# Mutating a minibinder against an HTH LytTR-type domain

The target is an HTH LytTR-type domain-containing protein.

Target sequence: MKLTIDIDDKYSEPSITIQSNEWSEELEEIAAMIKGKKKKRLFGVEKEQTVLLEPHEIDYIYAEQRKVYACIGNRDIEIRRKLYEVEEMLASYGFMRFSKSVIGNLNHIARFELSFNGNLCAYFHSGNKEYITRKFVVPIKDQLQMGGDSDDR

Starting binder sequence: SDLEVDVDVERDGKTVRITITDDHGNQIITILTYDDDGEFQKMVMYVDFDPNDPQRYEMRRLMLLILAMMMQ

Predicted complex (target, then binder):
Amino acid sequence: MKLTIDIDDKYSEPSITIQSNEWSEELEEIAAMIKGKKKKRLFGVEKEQTVLLEPHEIDYIYAEQRKVYACIGNRDIEIRRKLYEVEEMLASYGFMRFSKSVIGNLNHIARFELSFNGNLCAYFHSGNKEYITRKFVVPIKDQLQMGGDSDDR
Amino acid sequence: SDLEVDVDVERDGKTVRITITDDHGNQIITILTYDDDGEFQKMVMYVDFDPNDPQRYEMRRLMLLILAMMMQ
């Protein structure tokens, strides 16, 4: 990799341009480092200590009694943010709203179960489970059909 | 959007097994169970995607479409 630094008074703000003939893991790490410094970080509180939450470790986010938690395996870590704020922060990491109170990580799901009474349950690889309400699944069909199905046969 | 899949349907008694496989080996396995009167009882959908395969995102879109259709 070649680095060139151009410092001149004509520039009103710094910028970074990455030029490559292909996308690589090296470029992914550099881009993530640069973006990570400017993006909001998700923090939680565990035993009165602030902890950094990594989206890829989280099974789901849930709201309970006006508090928001991240479920990581068998740990529940409080997040001092509103559920909709966490939803926005995690949207690019494969999280989907499951209900008024739950945001699930689709990358961690092993299976879904739908019973005859209409209850849909997502089972995570960790063994955790969370329910998905119809209100949040049925509209996705319309959005997927409009965006991706116009040419599918 | 232009995902090509192989679909296998297997019927055994009151159970229908639908296996959807893309050309990378990612799978959605849906098991439908019916009662003695032929009424739907339960669906189980297993998700078997390669976590490092970008094509899993297209399979995820198909998975979500199937879930939405089943819940209508």
């Amino acid at each position: 990799m070649k680095l060139t630094i151009d410092i001149d008074d004509k520039y009103s703000e710094p910028s970074i341009t990455i030029q490559s003939n292909e996308w690589s893991e090296e470029l992914e790490e550099i881009a993530a480092m640069i973006k990570g410094k400017k993006k909001k970080r998700l923090f939680g509180v565990e035993k009165e200590q602030t902890v950094l939450l990594e989206p890829h470790e989280i099974d789901y986010i849930y709201a309970e009694q006006r508090k928001v938690y991240a479920c990581i395996g068998n740990r529940d870590i409080e997040i001092r943010r509103k559920l909709y704020e966490v939803e926005e922060m995690l949207a690019s990491y494969g999280f989907m709203r499951f209900s008024k109170s739950v945001i699930g990580n689709l990358n961690h799901i092993a299976r879904f179960e739908l019973s005859f009474n209409g209850n849909l349950c997502a089972y995570f690889h960790s063994g955790n489970k969370e329910y998905i309400t119809r209100k949040f699944v049925v509209p996705i069909k319309d959005q997927l059909q409009m965006g991706g199905d116009s040419d599918d046969r | 959007s232009d995902l090509e899949v192989d679909v296998d349907v297997e019927r055994d008694g009151k159970t229908v097994r639908i296996t959807i496989t893309d050309d990378h080996g990612n799978q959605i396995i849906t098991i439908l169970t019916y009662d003695d009167d032929g009424e739907f009882q339960k669906m189980v959908m297993y998700v078997d995607f390669d976590p490092n395969d970008p094509q899993r995102y297209e399979m995820r879109r198909l998975m979500l479409l199937i879930l939405a259709m089943m819940m209508q």

All structures and binding outcomes here are computed predictions, and none has been measured.

## 1. Y46→Q

The starting design is our first template. Y46→Q replaces an aromatic residue on the binder's fourth strand that lies against target R111. The mutant is predicted to bind far worse, and it has no reliable bound pose. Tyrosine probably offers the arginine a broad surface that a smaller, neutral amide cannot replace.

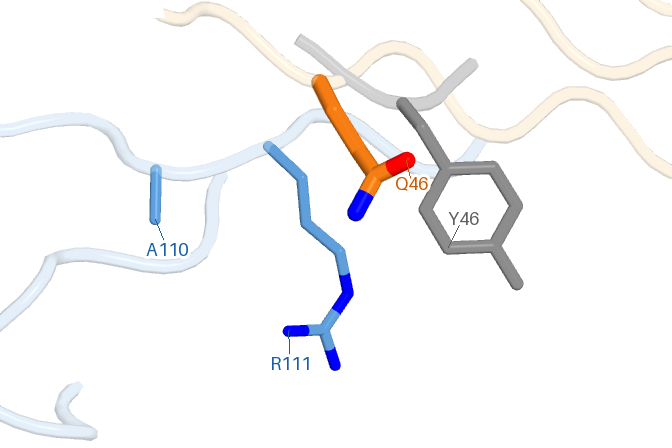
Y46→Q beside target A110 and R111, with the old side chain gray, the new one orange and target residues blue. Here and below, any dashes link polar atoms that lie close in one sampled model; the text follows the consensus of the predictions, so the two can differ.

## 2. S1→Q/K42→G/M71→D

Binder S1 grazes target D152, and K42 grazes L114 and S115. M71, on the binder's helix, nestles among target L114, L120, R134 and V137, with a backbone hydrogen bond to R134. Predicted affinity sinks far below the template's, and no dependable complex emerges. Burying aspartate in that largely hydrophobic pocket is my main suspect, though glycine could also loosen the strand.

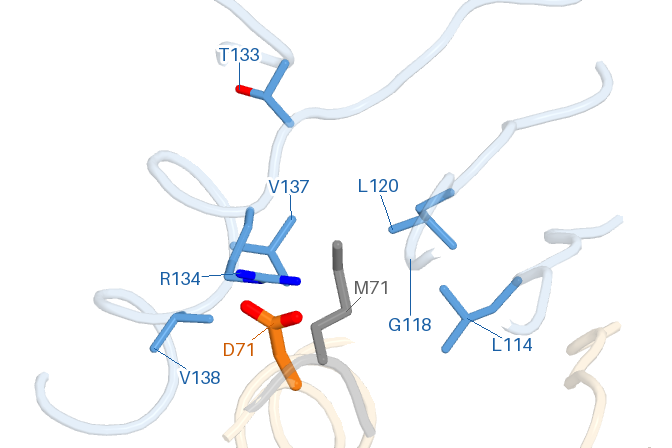
M71→D, overlaid on the template's pose, among target L114, L120, R134 and V137.

## 3. M43→H

Binder M43 pairs its backbone with target L114 and also rests against that leucine. M43→H is likely a major setback. The binder can no longer be placed with confidence. Histidine could in principle keep the backbone pairing, so the trouble is probably a polar ring against a greasy surface.

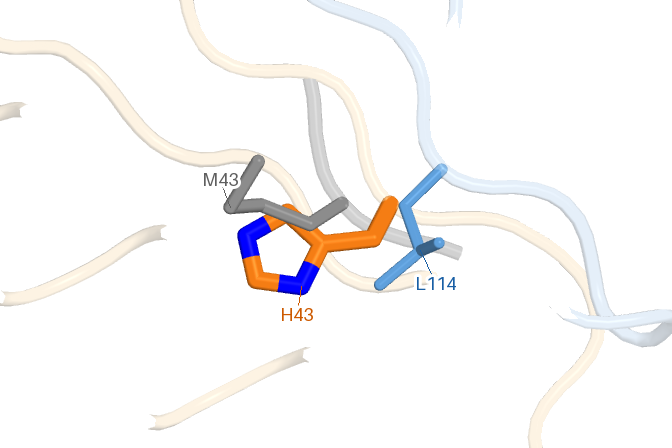
M43→H next to target L114.

## 4. M45→R/Y46→S/L64→E

On the binder's strand, M45 meets target F112 through both backbone pairing and packing, while Y46 contacts R111. On the helix, L64 touches target M96 and L106. The modelled interaction is much weaker than the template's, with no trustworthy pose. New charges on hydrophobic surfaces are a plausible cause, but their effect cannot be separated from the loss of the tyrosine.

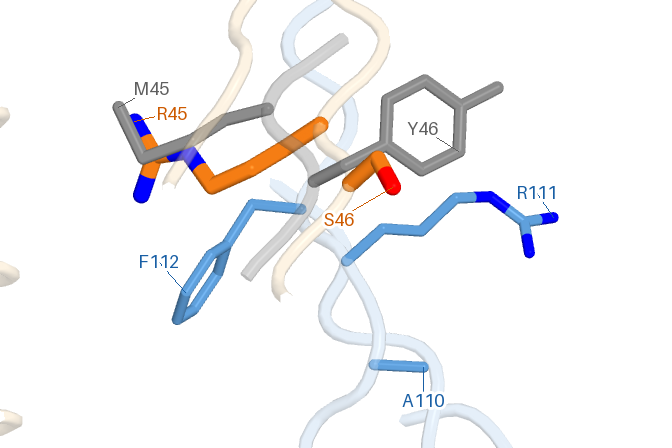
M45→R and Y46→S, overlaid on the template's pose, with target A110, R111 and F112.

## 5. M69→D

Near the end of the binder's helix, M69 leans on target K141. With M69→D, predicted target engagement is greatly improved. The aspartate forms a salt bridge with K141, and a complementary charge probably suits the lysine better than nonpolar contact does. Binder Y57, L64 and M70 also gain contacts with target D152, I140 and L114, respectively. This mutant becomes the template.

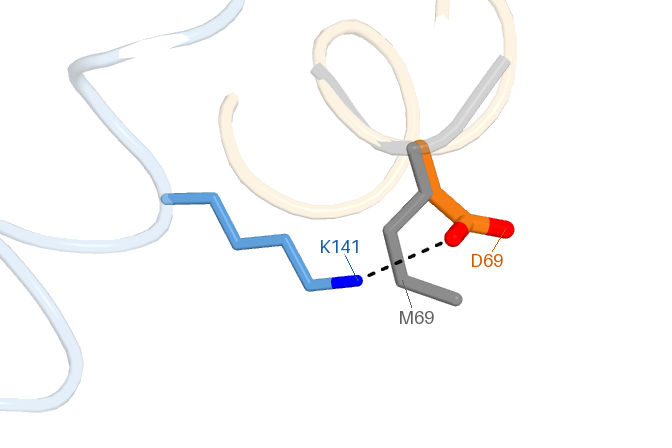
M69→D next to target K141.

## 6. R60→F/M63→W/A68→V

All three positions are on the binder's helix. R60 touches target L106 and hydrogen-bonds to N107, M63 sits on target F112, and A68 fits against target V137 and K141. The mutant is expected to bind far worse.

F60 loses the hydrogen bond and only skims its neighbours, W63 spreads over target I109, R111 and F112, and V68 keeps alanine's partners. Binder M45 and V47 stop packing against F112, and V47 loses its backbone bond to target A110. The bulky tryptophan may be displacing the strand, though it is not tested alone.

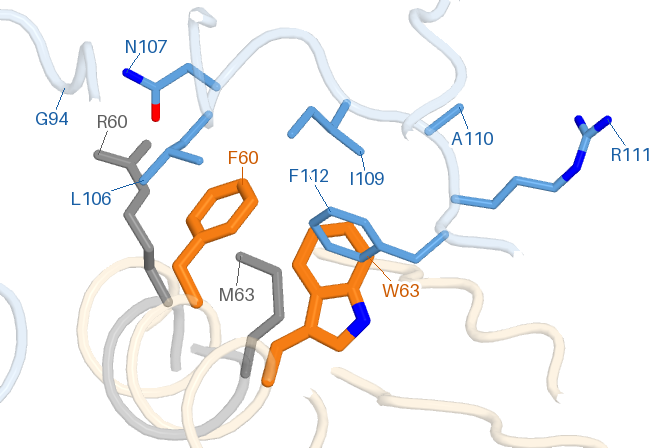
R60→F and M63→W with target L106, N107, I109, R111 and F112.

## 7. P54→T

P54 lies early in the binder's helix and has no lasting contact with the target. After P54→T, affinity is predicted to stay about level with the template's. Threonine just brushes target W23, while binder Q72 trades contact with V138 for a hydrogen bond to K141. The position seems too peripheral to matter much, and the template keeps proline.

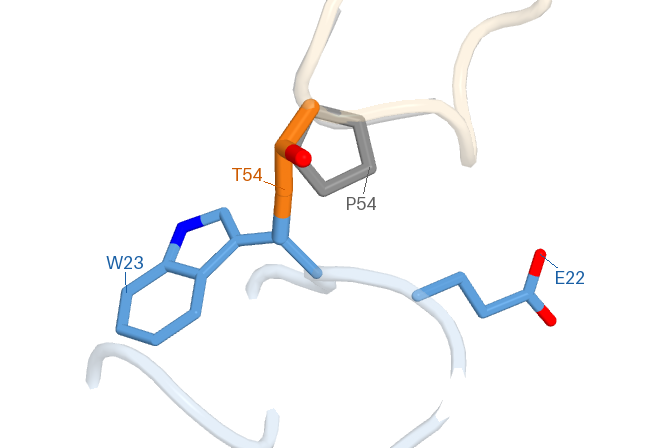
P54→T near target E22 and W23.

## 8. R60→W/L67→F/M71→I

Along the binder's helix, R60 engages target L106 and N107, L67 touches target F112, and M71 reaches target L120, R134 and V137. The combination is likely a severe setback, and it yields no convincing pose. The larger rings may crowd the interface, and β-branched isoleucine may fit poorly where flexible methionine sat, but no one mutation can be blamed.

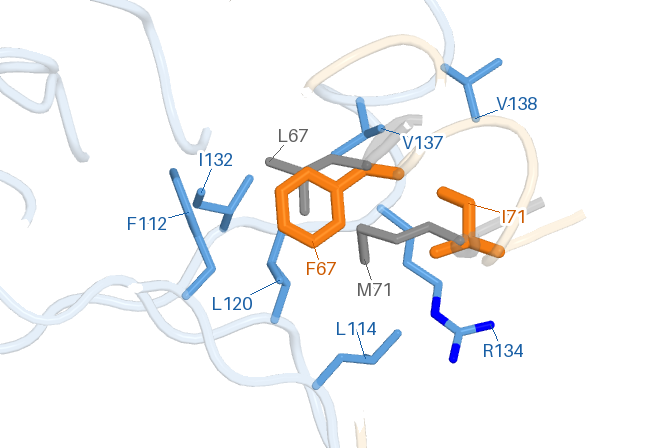
M71→I and L67→F with target F112, L114, L120, R134 and V137.

## 9. F40→L/V44→T/D69→M

Binder F40, in the loop before the fourth strand, contacts target F116. V44 lies against target E113, and D69 makes the salt bridge to K141. The computed interaction loses a great deal of strength against the template, and its geometry is uncertain. Giving up the salt bridge probably contributes. However, the starting design docks with methionine there, so the other two mutations may add to the damage.

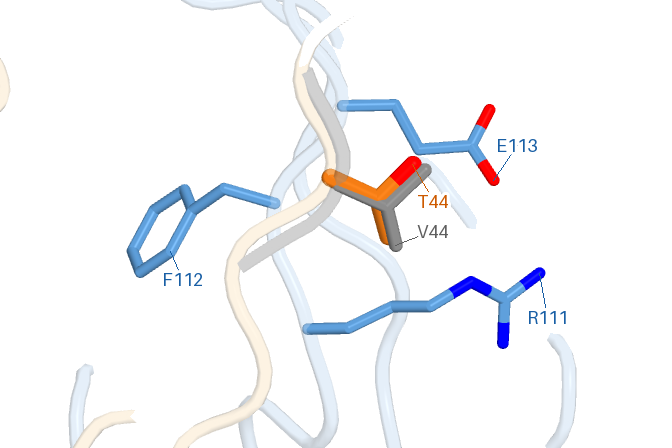
V44→T beside target R111, F112 and E113.

## 10. M43→Y/Y57→E/M71→Q

Binder M43 pairs with target L114, while on the helix Y57 touches target D152 and M71 sits among L120, R134 and V137. Predicted engagement is comparable to the template's, and the mutations are not kept.

Y43 preserves the L114 contacts and extends to L120, whereas E57 finds no steady partner. Q71 retains L120, V137 and the backbone bond to R134. Gains and losses may cancel here. Tyrosine's larger, more hydrophobic ring could explain why it is tolerated where histidine is not.

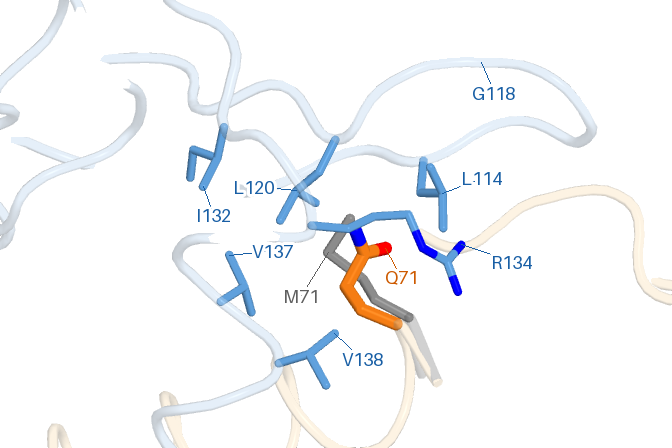
M71→Q among target L114, L120, R134 and V137.

## 11. F40→S/V44→W/R61→W

Binder F40 and V44 touch target F116 and E113, respectively. R61, on the helix, lies along target L144 and G148 and hydrogen-bonds to the L144 backbone. This mutant is predicted to bind far more weakly, and no clear docking arrangement remains. Serine strips hydrophobic surface from the loop while the tryptophans add considerable bulk, and either could be responsible.

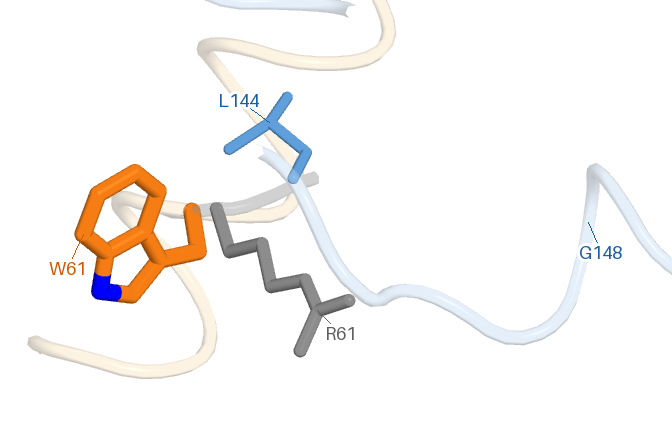
R61→W beside target L144 and G148.

## 12. V44→I/M45→I/V47→P

On the binder's strand, V44 contacts target E113. M45 and V47 make backbone bonds to target F112 and A110, respectively, and both press against F112. Computed affinity falls far below the template's, without a reliable pose. Proline lacks an amide hydrogen and tends to distort strands, making it the likeliest culprit, although the isoleucines are not cleared.

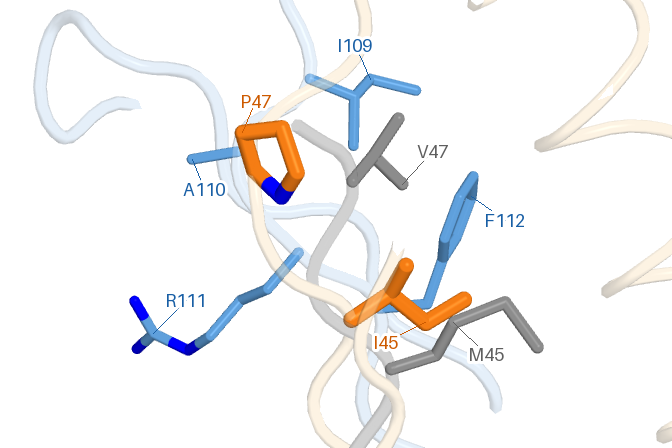
M45→I and V47→P, overlaid on the template's pose, with target I109, A110, R111 and F112.

## 13. A68→F

The binder's small A68 faces V137 and K141 on a target helix. A68→F is likely a wash. Phenylalanine keeps only V137, and binder V47, Y57 and M70 lose their contacts with target F112, D152 and L114. The ring seems to be accommodated by small rearrangements that bring no net benefit, so alanine stays.

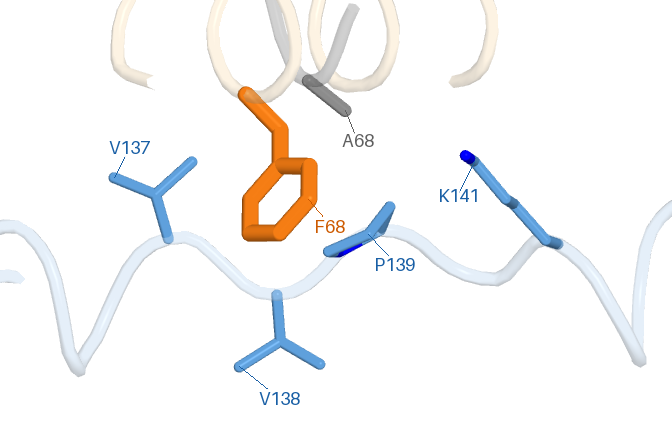
A68→F with target V137, V138, P139 and K141.

## 14. K42→F/Y46→D/R61→K

On the binder's strand, K42 only skims target L114 and S115, and Y46 rests on R111. On the helix, R61 contacts target L144 and G148. The predicted interaction gains greatly in strength, and this mutant becomes the template, with D69 retained.

F42 now sits against target L114, as does binder F40. D46 still contacts R111, and K61 keeps L144 but loses the hydrogen bond to its backbone. Better hydrophobic cover of L114 is one plausible gain. Aspartate's charge may also suit R111 in a way that neutral glutamine cannot, although no salt bridge appears. None of the three is tested alone, so the credit belongs to the set.

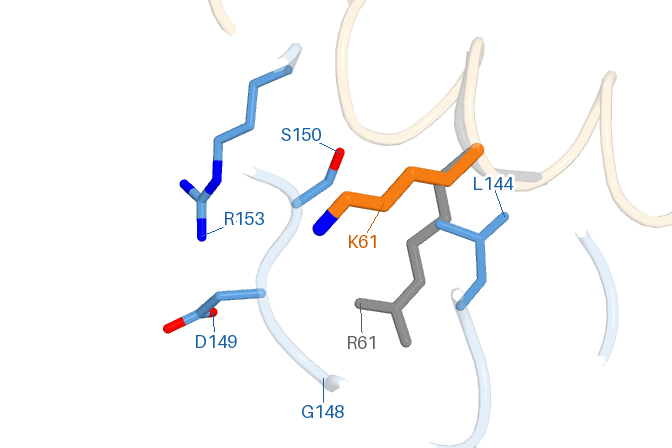
R61→K with target L144, G148 and R153.

## 15. V44→L/L64→K/Q72→K

In this template, binder V44 touches target R111 and L64 touches target I140. The terminal Q72 lightly brushes target R134, V138 and K141. Modelled engagement is sharply reduced, and the binder has no well-defined placement. K64 would put a charge against a hydrophobic surface, as glutamate would in mutant 4, while K72 could be repelled by its basic neighbours.

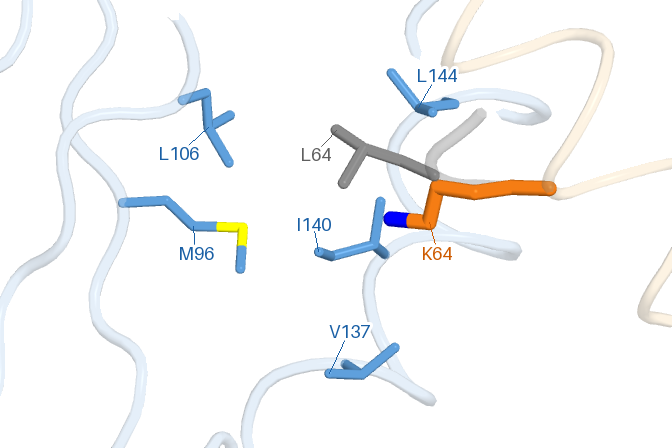
L64→K, overlaid on the template's pose, among target M96, L106, V137, I140 and L144.

## 16. Q72→F

Q72→F changes only the binder's last residue, with its glancing contacts to target R134, V138 and K141. The mutant is predicted to bind worse. Phenylalanine does settle against V138, so the contacts do not explain the decline.

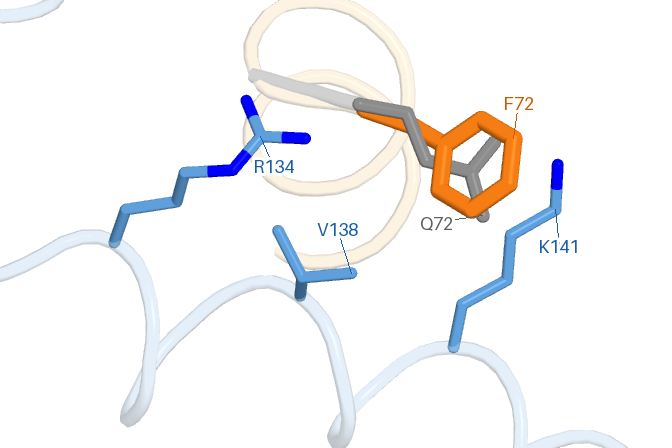
Q72→F near target R134, V138 and K141.

## 17. F40→V

The binder's loop residue F40 now covers both target L114 and F116. With F40→V, expected affinity drops below the template's. Valine makes no persistent target contact, probably because it is too short to reach the patch. New contacts from binder V44 to target E113 and from A68 to V138 apparently do not compensate.

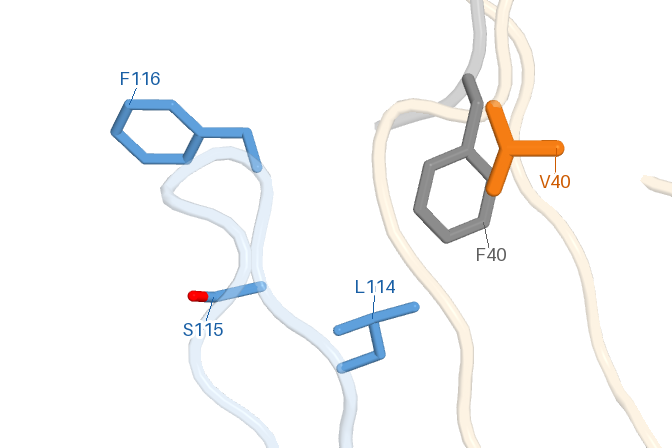
F40→V beside target L114, S115 and F116.

## 18. L65→F

On the binder's helix, L65 lies against target K141 and L144. L65→F likely makes little difference. Phenylalanine keeps both partners and adds target Q145, and binder L64 and A68 pick up contacts nearby. Leucine seems to supply the useful packing already, and it stays in the template.

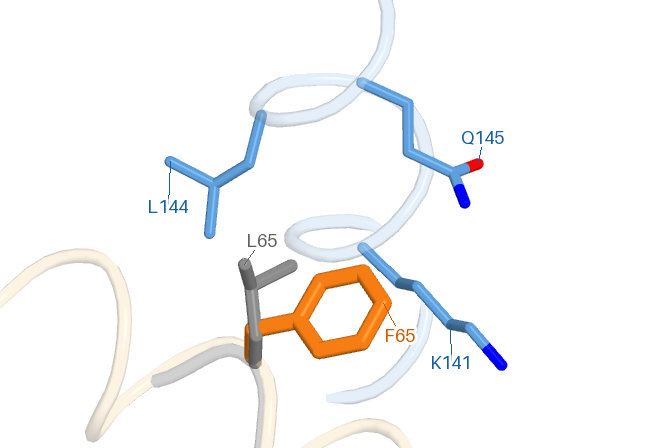
L65→F with target K141, L144 and Q145.

## 19. V47→F

Binder V47 bonds to the backbone of target A110 and touches F112. After V47→F, the modelled interaction is weaker than the template's. The ring contacts target I109, A110 and F112, but the backbone hydrogen bond is gone. Making room for it probably pulls this end of the strand away from its partner.

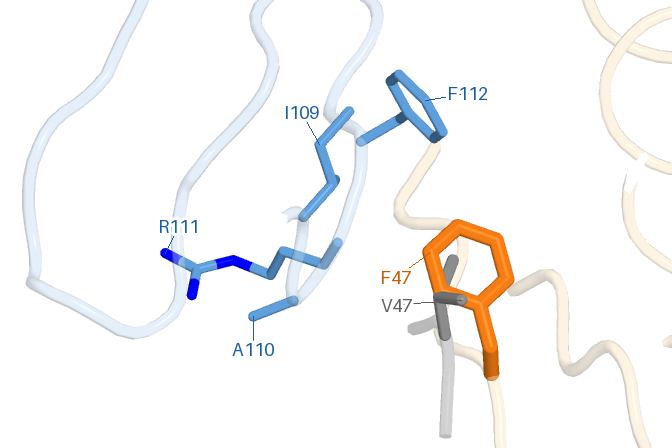
V47→F beside target I109, A110, R111 and F112.

## The final design and what the target wants

The best design is mutant 14, which carries K42→F/Y46→D/R61→K/M69→D relative to the start. It is predicted to bind far better than the starting design, with a confidently modelled interface.

Final binder sequence: SDLEVDVDVERDGKTVRITITDDHGNQIITILTYDDDGEFQFMVMDVDFDPNDPQRYEMRKLMLLILADMMQ

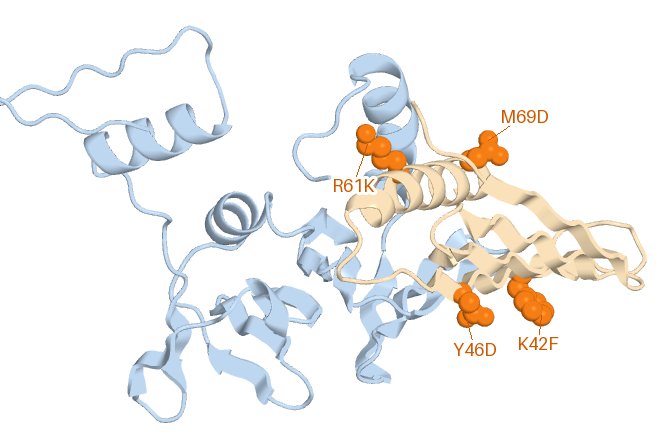
The final complex, with the target pale blue, the binder pale orange and the side chains of K42→F/Y46→D/R61→K/M69→D as orange spheres.

The predictions favor a binder that pairs a strand with the target's own and lays a helix alongside. Binder positions 41, 43, 45 and 47 make backbone bonds to target F116, L114, F112 and A110. Around them, hydrophobic side chains of suitable size are preferred: phenylalanine at 40, and perhaps 42, for the patch around target L114, methionine or possibly tyrosine at 43, and methionine at 45 with compact valine at 47 for target F112. Opposite target R111, position 46 works with tyrosine or, in the final combination, aspartate.

On the helix, the favored designs keep M63 and L67 against target F112, L64 against I140, and M71 in the pocket by L120 and V137, with R60 hydrogen-bonding to target N107. The clearest single predicted gain is aspartate at 69, opposite target K141.

The predictions argue against histidine at 43, glutamine at 46, a short side chain at 40, and phenylalanine at 47 or 72. Charges at 45, 64 or 71, proline in the strand and several bulky residues at once also look unfavorable, though that evidence comes only from combined mutations. Larger rings at 65 and 68 bring no predicted benefit, so matching the local chemistry and preserving the strand pairing appear to matter more than adding contact.